# Substitutions in a minibinder against a Bacillales adhesin

The target was an adhesin from Bacillales, or possibly one domain of it.

Target sequence: MIITDQAKSYIEKMMKENGEINLRFTFEGIGCCGPNFGVTLSEQQEDDKVEIINGINVSVDKRVVDATENITLDFEGTEEDGGLVFQNNNSCC

The site comprised several strands, a neighboring helix and an acidic loop. The binder, a 68-residue minibinder, approached it mainly with two strands and its second helix.

Starting design: SKTVVSFTFKKGNKQIAFLMPKRKAKRNIRRFRRFFRRFFRRFFGDEIEDDEELEELFEEFLKKIEQQ

Predicted complex (target, then binder):
Amino acid sequence: MIITDQAKSYIEKMMKENGEINLRFTFEGIGCCGPNFGVTLSEQQEDDKVEIINGINVSVDKRVVDATENITLDFEGTEEDGGLVFQNNNSCC
Amino acid sequence: SKTVVSFTFKKGNKQIAFLMPKRKAKRNIRRFRRFFRRFFRRFFGDEIEDDEELEELFEEFLKKIEQQ
């Protein structure tokens, strides 16, 4: 997993605004290409895969480790109006 | 409840997420709606069929805010 400097800046800003220090990749059910994932700011869970990526504390639900290991987390937009974008996602549908 | 709203959306091989202060989304909903619609059209392009689809997506986002 890669986190760009632009995505890092956005994530850190949101962490500061909310008093969180952990980015968590969540299990969102099973899709056509395997497990779907989401992302939120929350504490790690006991069985998560944990690592630090570009200075960001990341925890990944074990059910989505394979789905997230080759993605790039980037940012698009302006400082006030933007969002996270995910690259290298698989598509079956 | 959390002070951060997370919203994730995937269509085709494209996926986005918003991590934002709950108060920001609620304080100026019209400004956020314009941003939301512009961002989805820019990122998903022609994969968004019409304005009705964008409005449905925005309503789903608002429901997530209410649930969090």

Each variant was made from the best design so far and compared with it. All structures and effects came from computation, not from experiment.

## 1. Q15E + F35I + F43N

Binder Q15, on the second strand, hydrogen-bonded to target N89 and the F37 backbone. On the second helix, F35 lay against target D81 and G82, and F43 against target V85. The combination amounted to a predicted downgrade to binding and was dropped.

E15 lost both hydrogen bonds, I35 touched only target D81, and N43 traded its packing for a hydrogen bond to target E76. This variant alone could not apportion the blame.

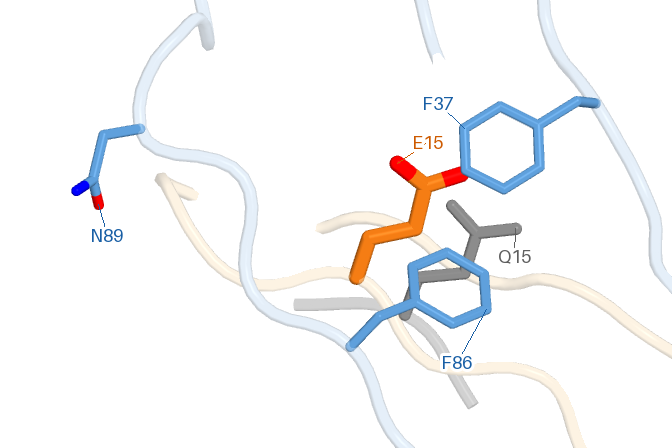
Q15E with target F37, F86 and N89, showing the old side chain in gray, the new one in orange and target residues in blue. Each close-up shows one of several predicted models, with close polar atoms joined by dashes; the text follows the consensus of the predictions, so the two can differ.

## 2. Q15E

Here Q15E stood alone, replacing an amide that also rested against target F37 and F86. Our calculations indicated that it disfavored complex formation, so the starting design remained.

E15 kept its packing and backbone pairing with target F86 but lost its contacts with F37 and N89. A negative charge was probably poorly accommodated beside these aromatic residues, where it would be partly shielded from water.

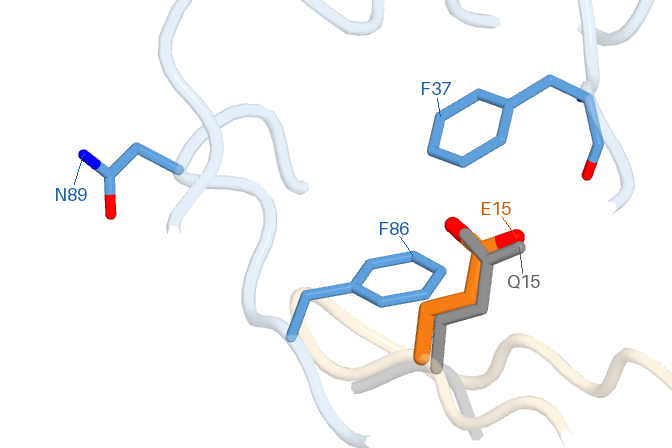
Q15E beside target F37, F86 and N89.

## 3. I16V

Binder I16, on the second strand, only grazed target L84, V85 and F86. I16V had essentially no effect on predicted binding and was not adopted.

Valine grazed the same residues, suggesting that isoleucine's extra carbon contributed little.

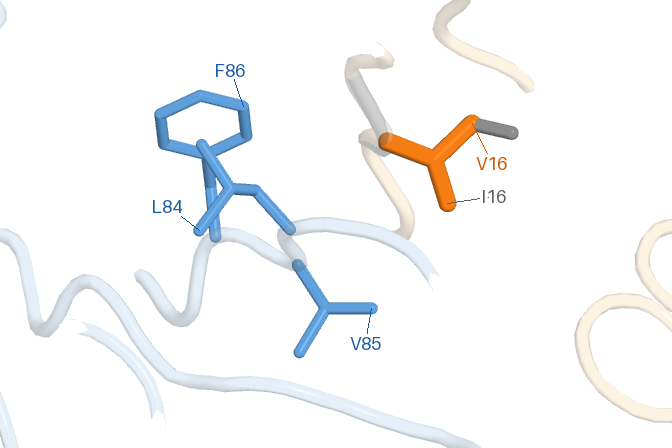
I16V near target L84, V85 and F86.

## 4. F18M

Binder F18, also on the second strand, rested on target G83. Compared with the best design so far, F18M produced tighter modelled binding and was carried forward.

M18 merely brushed target Y10. Elsewhere, binder V4 gained packing against target M14 and E17, and binder S6 moved its hydrogen bond from target T40 to the V39 backbone. Replacing the rigid ring with a flexible chain may have let the strands settle more favorably.

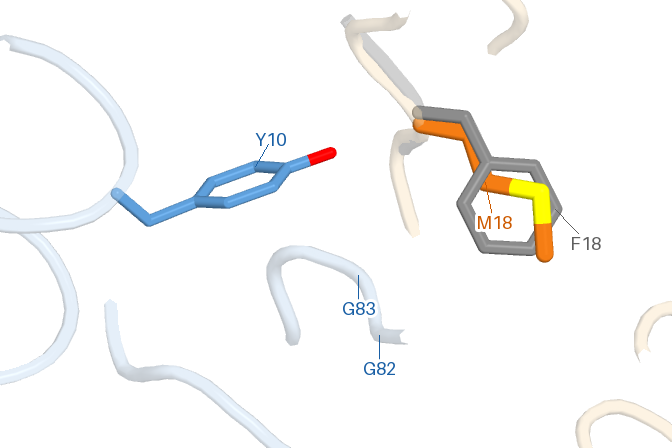
F18M with target Y10, G82 and G83.

## 5. K10R + K14R + I16V

Binder K10 lightly touched target N36 and N90, binder K14 had no steady partner, and binder I16 now lay against target V85. Taken together, the substitutions appeared to disfavor binding in the model and were discarded.

R10 formed a salt bridge with target E28, contacted N36 and hydrogen-bonded to the F37 backbone, while binder V16 loosened its contact with V85. New polar contacts thus did not guarantee a gain, and the cause of the loss was unclear.

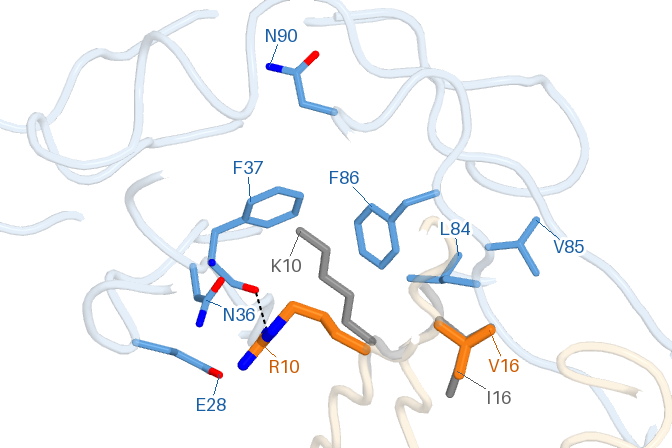
K10R and I16V with target E28, N36, F37, V85 and their neighbors.

## 6. F43Q

The ring of binder F43 lay against target V85. With F43Q, the predicted interaction was undermined, and phenylalanine stayed.

Q43 hydrogen-bonded to target E76 but left V85, and binder K24 and R31 lost salt bridges to target D81. An exposed hydrogen bond competes with water and probably could not repay the lost hydrophobic packing.

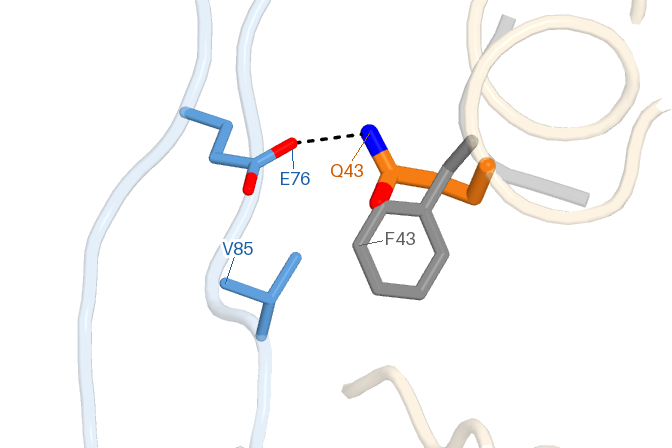
F43Q beside target E76 and V85.

## 7. K14R

Binder K14, on the second strand, made no lasting contact with the target. K14R was best regarded as neutral for predicted binding and was not kept.

Arginine preserved the charge and likewise found no partner, which probably explained the indifference.

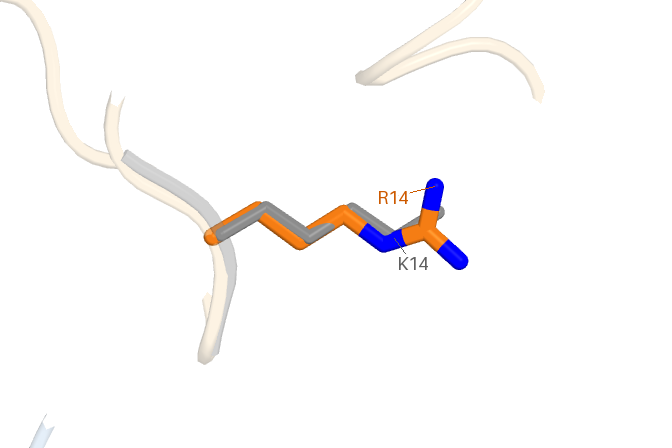
K14R, with no target residue close enough to be drawn.

## 8. K2P + I16V + F35A

Binder K2, in the N-terminal loop, skimmed target L41. Binder I16 contacted target V85, and binder F35 met target D81 and G82. Calculations indicated that the combination favored complex formation, and all three substitutions were carried forward.

P2 brushed target N18, V16 still met V85, and A35 retained D81. Binder R38 gained a salt bridge to target D81, against which binder F39 now also packed. The small alanine may have let the helix approach the acidic loop, although no variant isolated its effect.

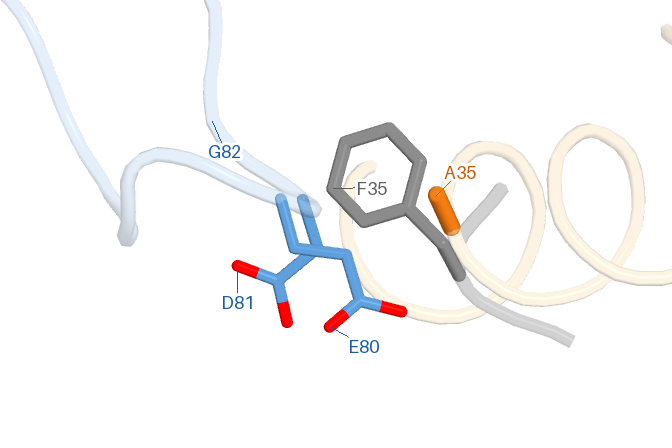
F35A facing target E80, D81 and G82.

## 9. V16M

The newly installed binder V16 sat against target V85. V16M was predicted to improve binding and joined the best design so far.

M16 only grazed target L84, V85 and F86, but binder L19 regained packing with target L41 and L84, as did binder S6 with target T40. Binder T3 lost its hydrogen bonds to the target. The benefit was probably indirect, with an unbranched side chain allowing the strands to seat differently.

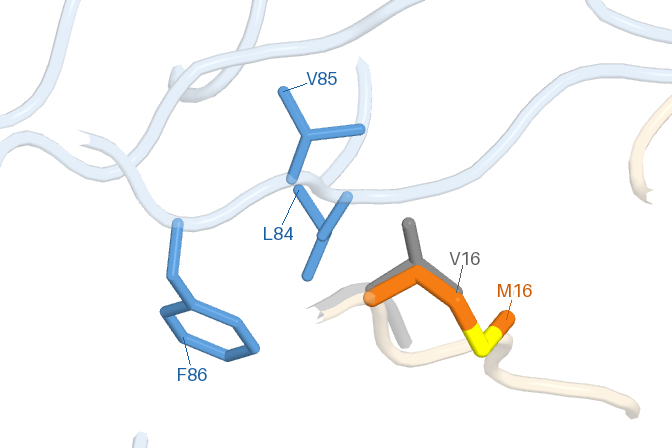
V16M near target L84, V85 and F86.

## 10. M16I

M16I restored the original residue where methionine had lightly touched target L84, V85 and F86. Against the best design so far, it produced much looser computed binding, so methionine remained.

Isoleucine made the same faint contacts, while binder G12 lost a backbone hydrogen bond to target S91 and binder P21 left target N18. These changes hardly explained so large an effect, though branching near the backbone may have suited this design poorly.

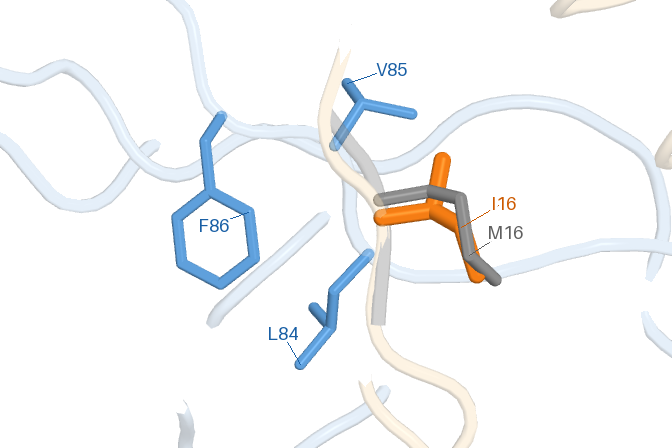
M16I near target L84, V85 and F86.

## 11. V4S + K24Y + R34N

Binder V4, on the first strand, nestled among target M14, N18 and L41. Binder K24 grazed target E79, and binder R34 had no steady partner. As a group, the substitutions were predicted to disfavor binding strongly and were dropped.

S4 kept only target N18, and neither Y24 nor N34 engaged the target. Placing polar serine in a largely hydrophobic patch was a plausible cause, but it was not tested separately.

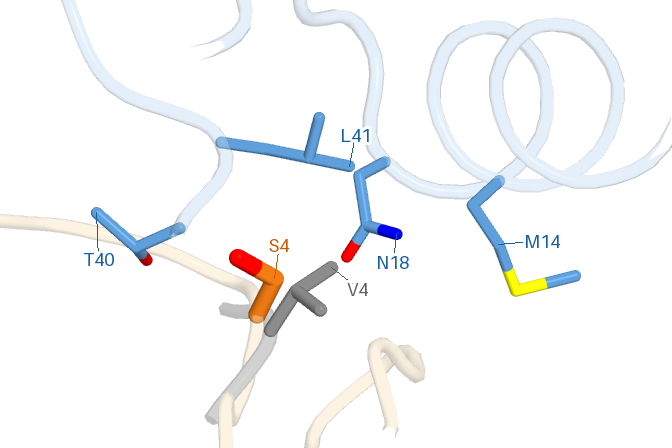
V4S with target M14, N18, T40 and L41.

## 12. F43K

Binder F43 by now covered both target E76 and V85. Owing to F43K, the modelled interaction was severely undermined, and the variant was set aside.

K43 formed a salt bridge with target E76 and still touched V85. As with glutamine, a polar contact apparently could not replace the broad, nonpolar face of the ring.

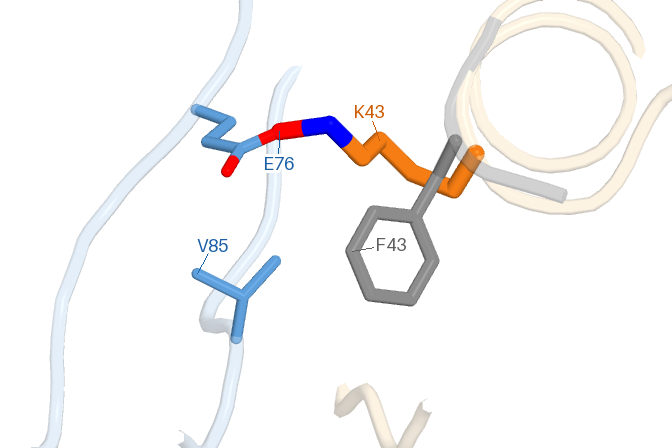
F43K beside target E76 and V85.

## 13. A17Y

Binder A17 paired its backbone with target L84 and packed against target F86. A17Y represented a large predicted downgrade to binding and was rejected.

Y17 kept the pairing and reached target F37, G38 and V39. However, binder T8 lost contact with target G38, and binder Q15 lost its hydrogen bond to the target F37 backbone. The bulky ring probably made its contacts by displacing its neighbors.

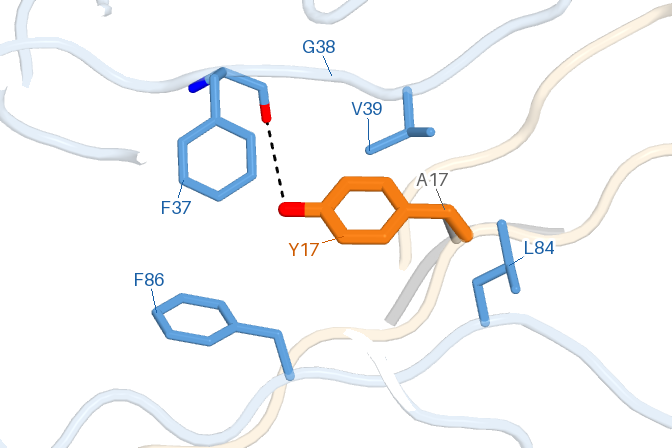
A17Y among target F37, G38, V39, L84 and F86.

## 14. Q15M

Binder Q15 still lay against target F37 and F86, hydrogen-bonding to N89 and the F37 backbone. Our calculations indicated that Q15M was roughly neutral toward complex formation, and glutamine was retained.

M15 gave up those hydrogen bonds but packed against all three residues and kept the backbone pairing with F86. Packing could apparently compensate, suggesting that glutamate had suffered chiefly from its charge.

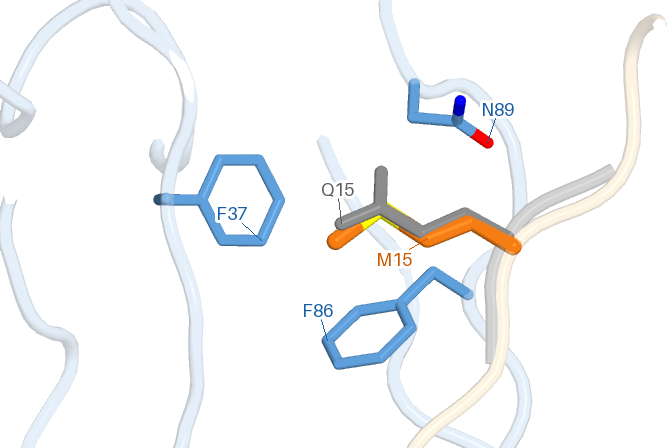
Q15M beside target F37, F86 and N89.

## 15. T3Y

Binder T3, in the N-terminal loop, now only skimmed target N18 and E20. T3Y greatly weakened predicted binding and was discarded.

Y3 scarcely reached target N18, while binder S1 gained hydrogen bonds to target E20 and the L41 backbone. The contacts did not explain the loss.

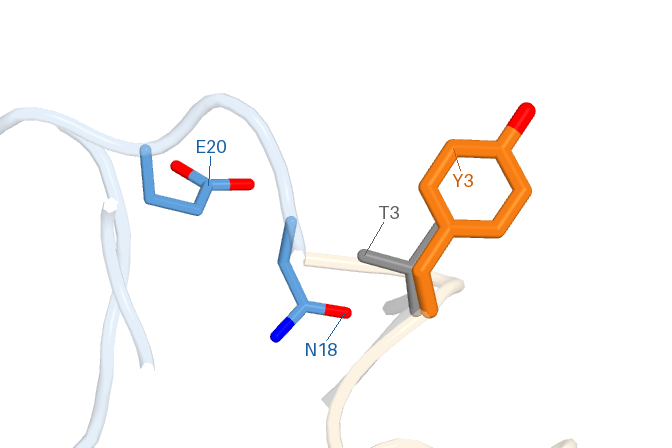
T3Y near target N18 and E20.

## 16. K10R

Binder K10, on the first strand, now hydrogen-bonded to target N36. Compared with the best design so far, K10R produced about equivalent modelled binding, and lysine stayed.

R10 made the same bond, although binder G12 lost its bond to target S91. Either long, basic side chain seemed adequate here.

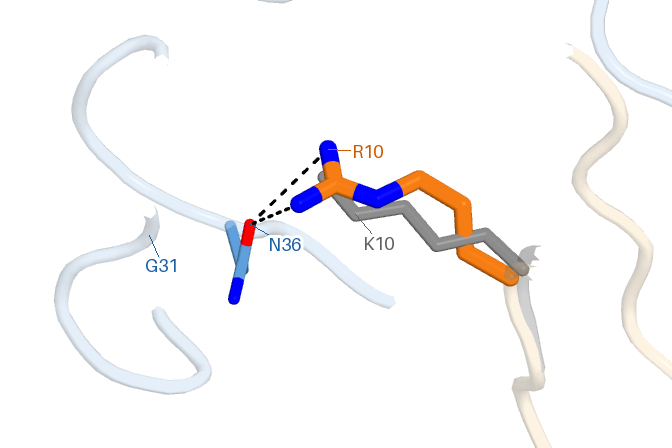
K10R with target G31 and N36.

## 17. M18I + A35L + F43Y

Binder M18 grazed target G82, binder A35 touched target D81, and binder F43 covered target E76 and V85. Together, the substitutions appeared to disfavor computed binding strongly, and none was kept.

I18 brushed target Y10, while L35 and Y43 kept their predecessors' partners. Binder L19 and P21 both lost target M14, and binder F39 lost target V85. Added bulk or branching may have shifted the binder, but no single substitution could be blamed.

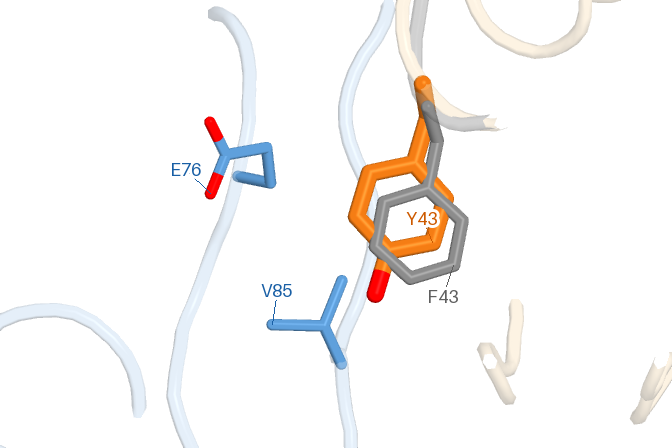
F43Y beside target E76 and V85.

## 18. A17L

The methyl group of binder A17 rested against target F86. With A17L, the predicted interaction was greatly undermined, and alanine remained.

L17 kept that contact and the backbone pairing with target L84, and added target G38 and V39. Meanwhile, binder S6, T8 and G12 lost contacts with target T40, G38 and S91, respectively. Like tyrosine, leucine probably wedged the binder's first strand away.

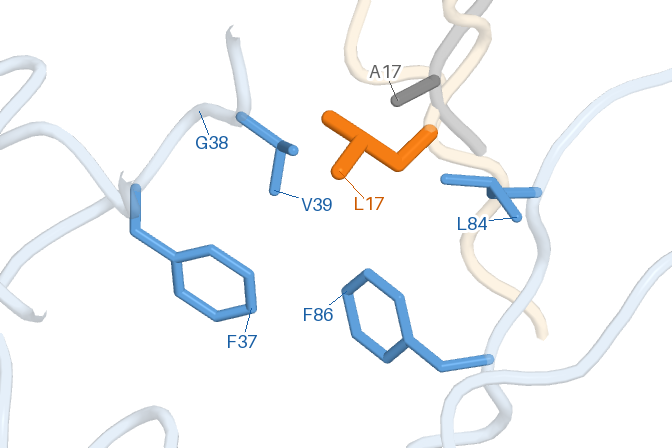
A17L among target F37, G38, V39, L84 and F86.

## The resulting design and its lessons

The best design overall was variant 9, carrying K2P + I16M + F18M + F35A relative to the start. Its predicted binding was far better than that of the starting design, and its interface was modelled with confidence.

Final sequence: SPTVVSFTFKKGNKQMAMLMPKRKAKRNIRRFRRAFRRFFRRFFGDEIEDDEELEELFEEFLKKIEQQ

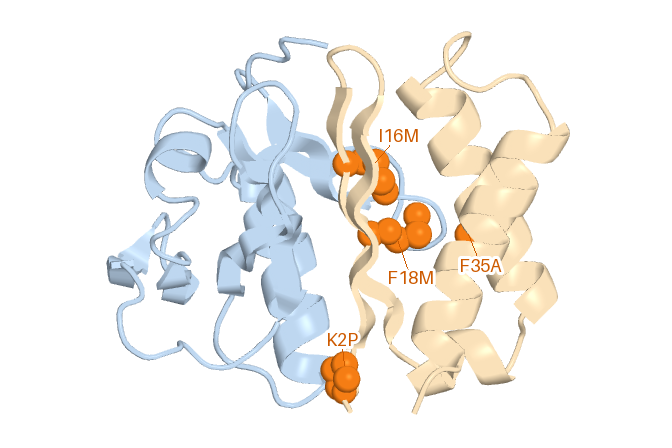
The final complex, with the target in pale blue, the binder in pale orange and side chains that differ from the start as orange spheres.

The predictions favored a binder strand that paired with target F86 and L84 through binder positions 15 and 17. Position 15 accepted uncharged glutamine or methionine, and position 17 favored small alanine. Binder V4, L19 and P21 supplied nonpolar packing around target M14, while binder F39 and F43 covered target V85. Binder R31, R38 and R42 complemented the acidic target residues E80 and D81. Flexible methionine was preferred at binder positions 16 and 18 despite little direct contact, whereas P2 and A35 were supported only in combination.

The predictions argued against a negative charge at binder position 15, a return to β-branched residues at 16, bulk at 17, tyrosine at 3, and polar or charged replacements for F43, even when these created new contacts.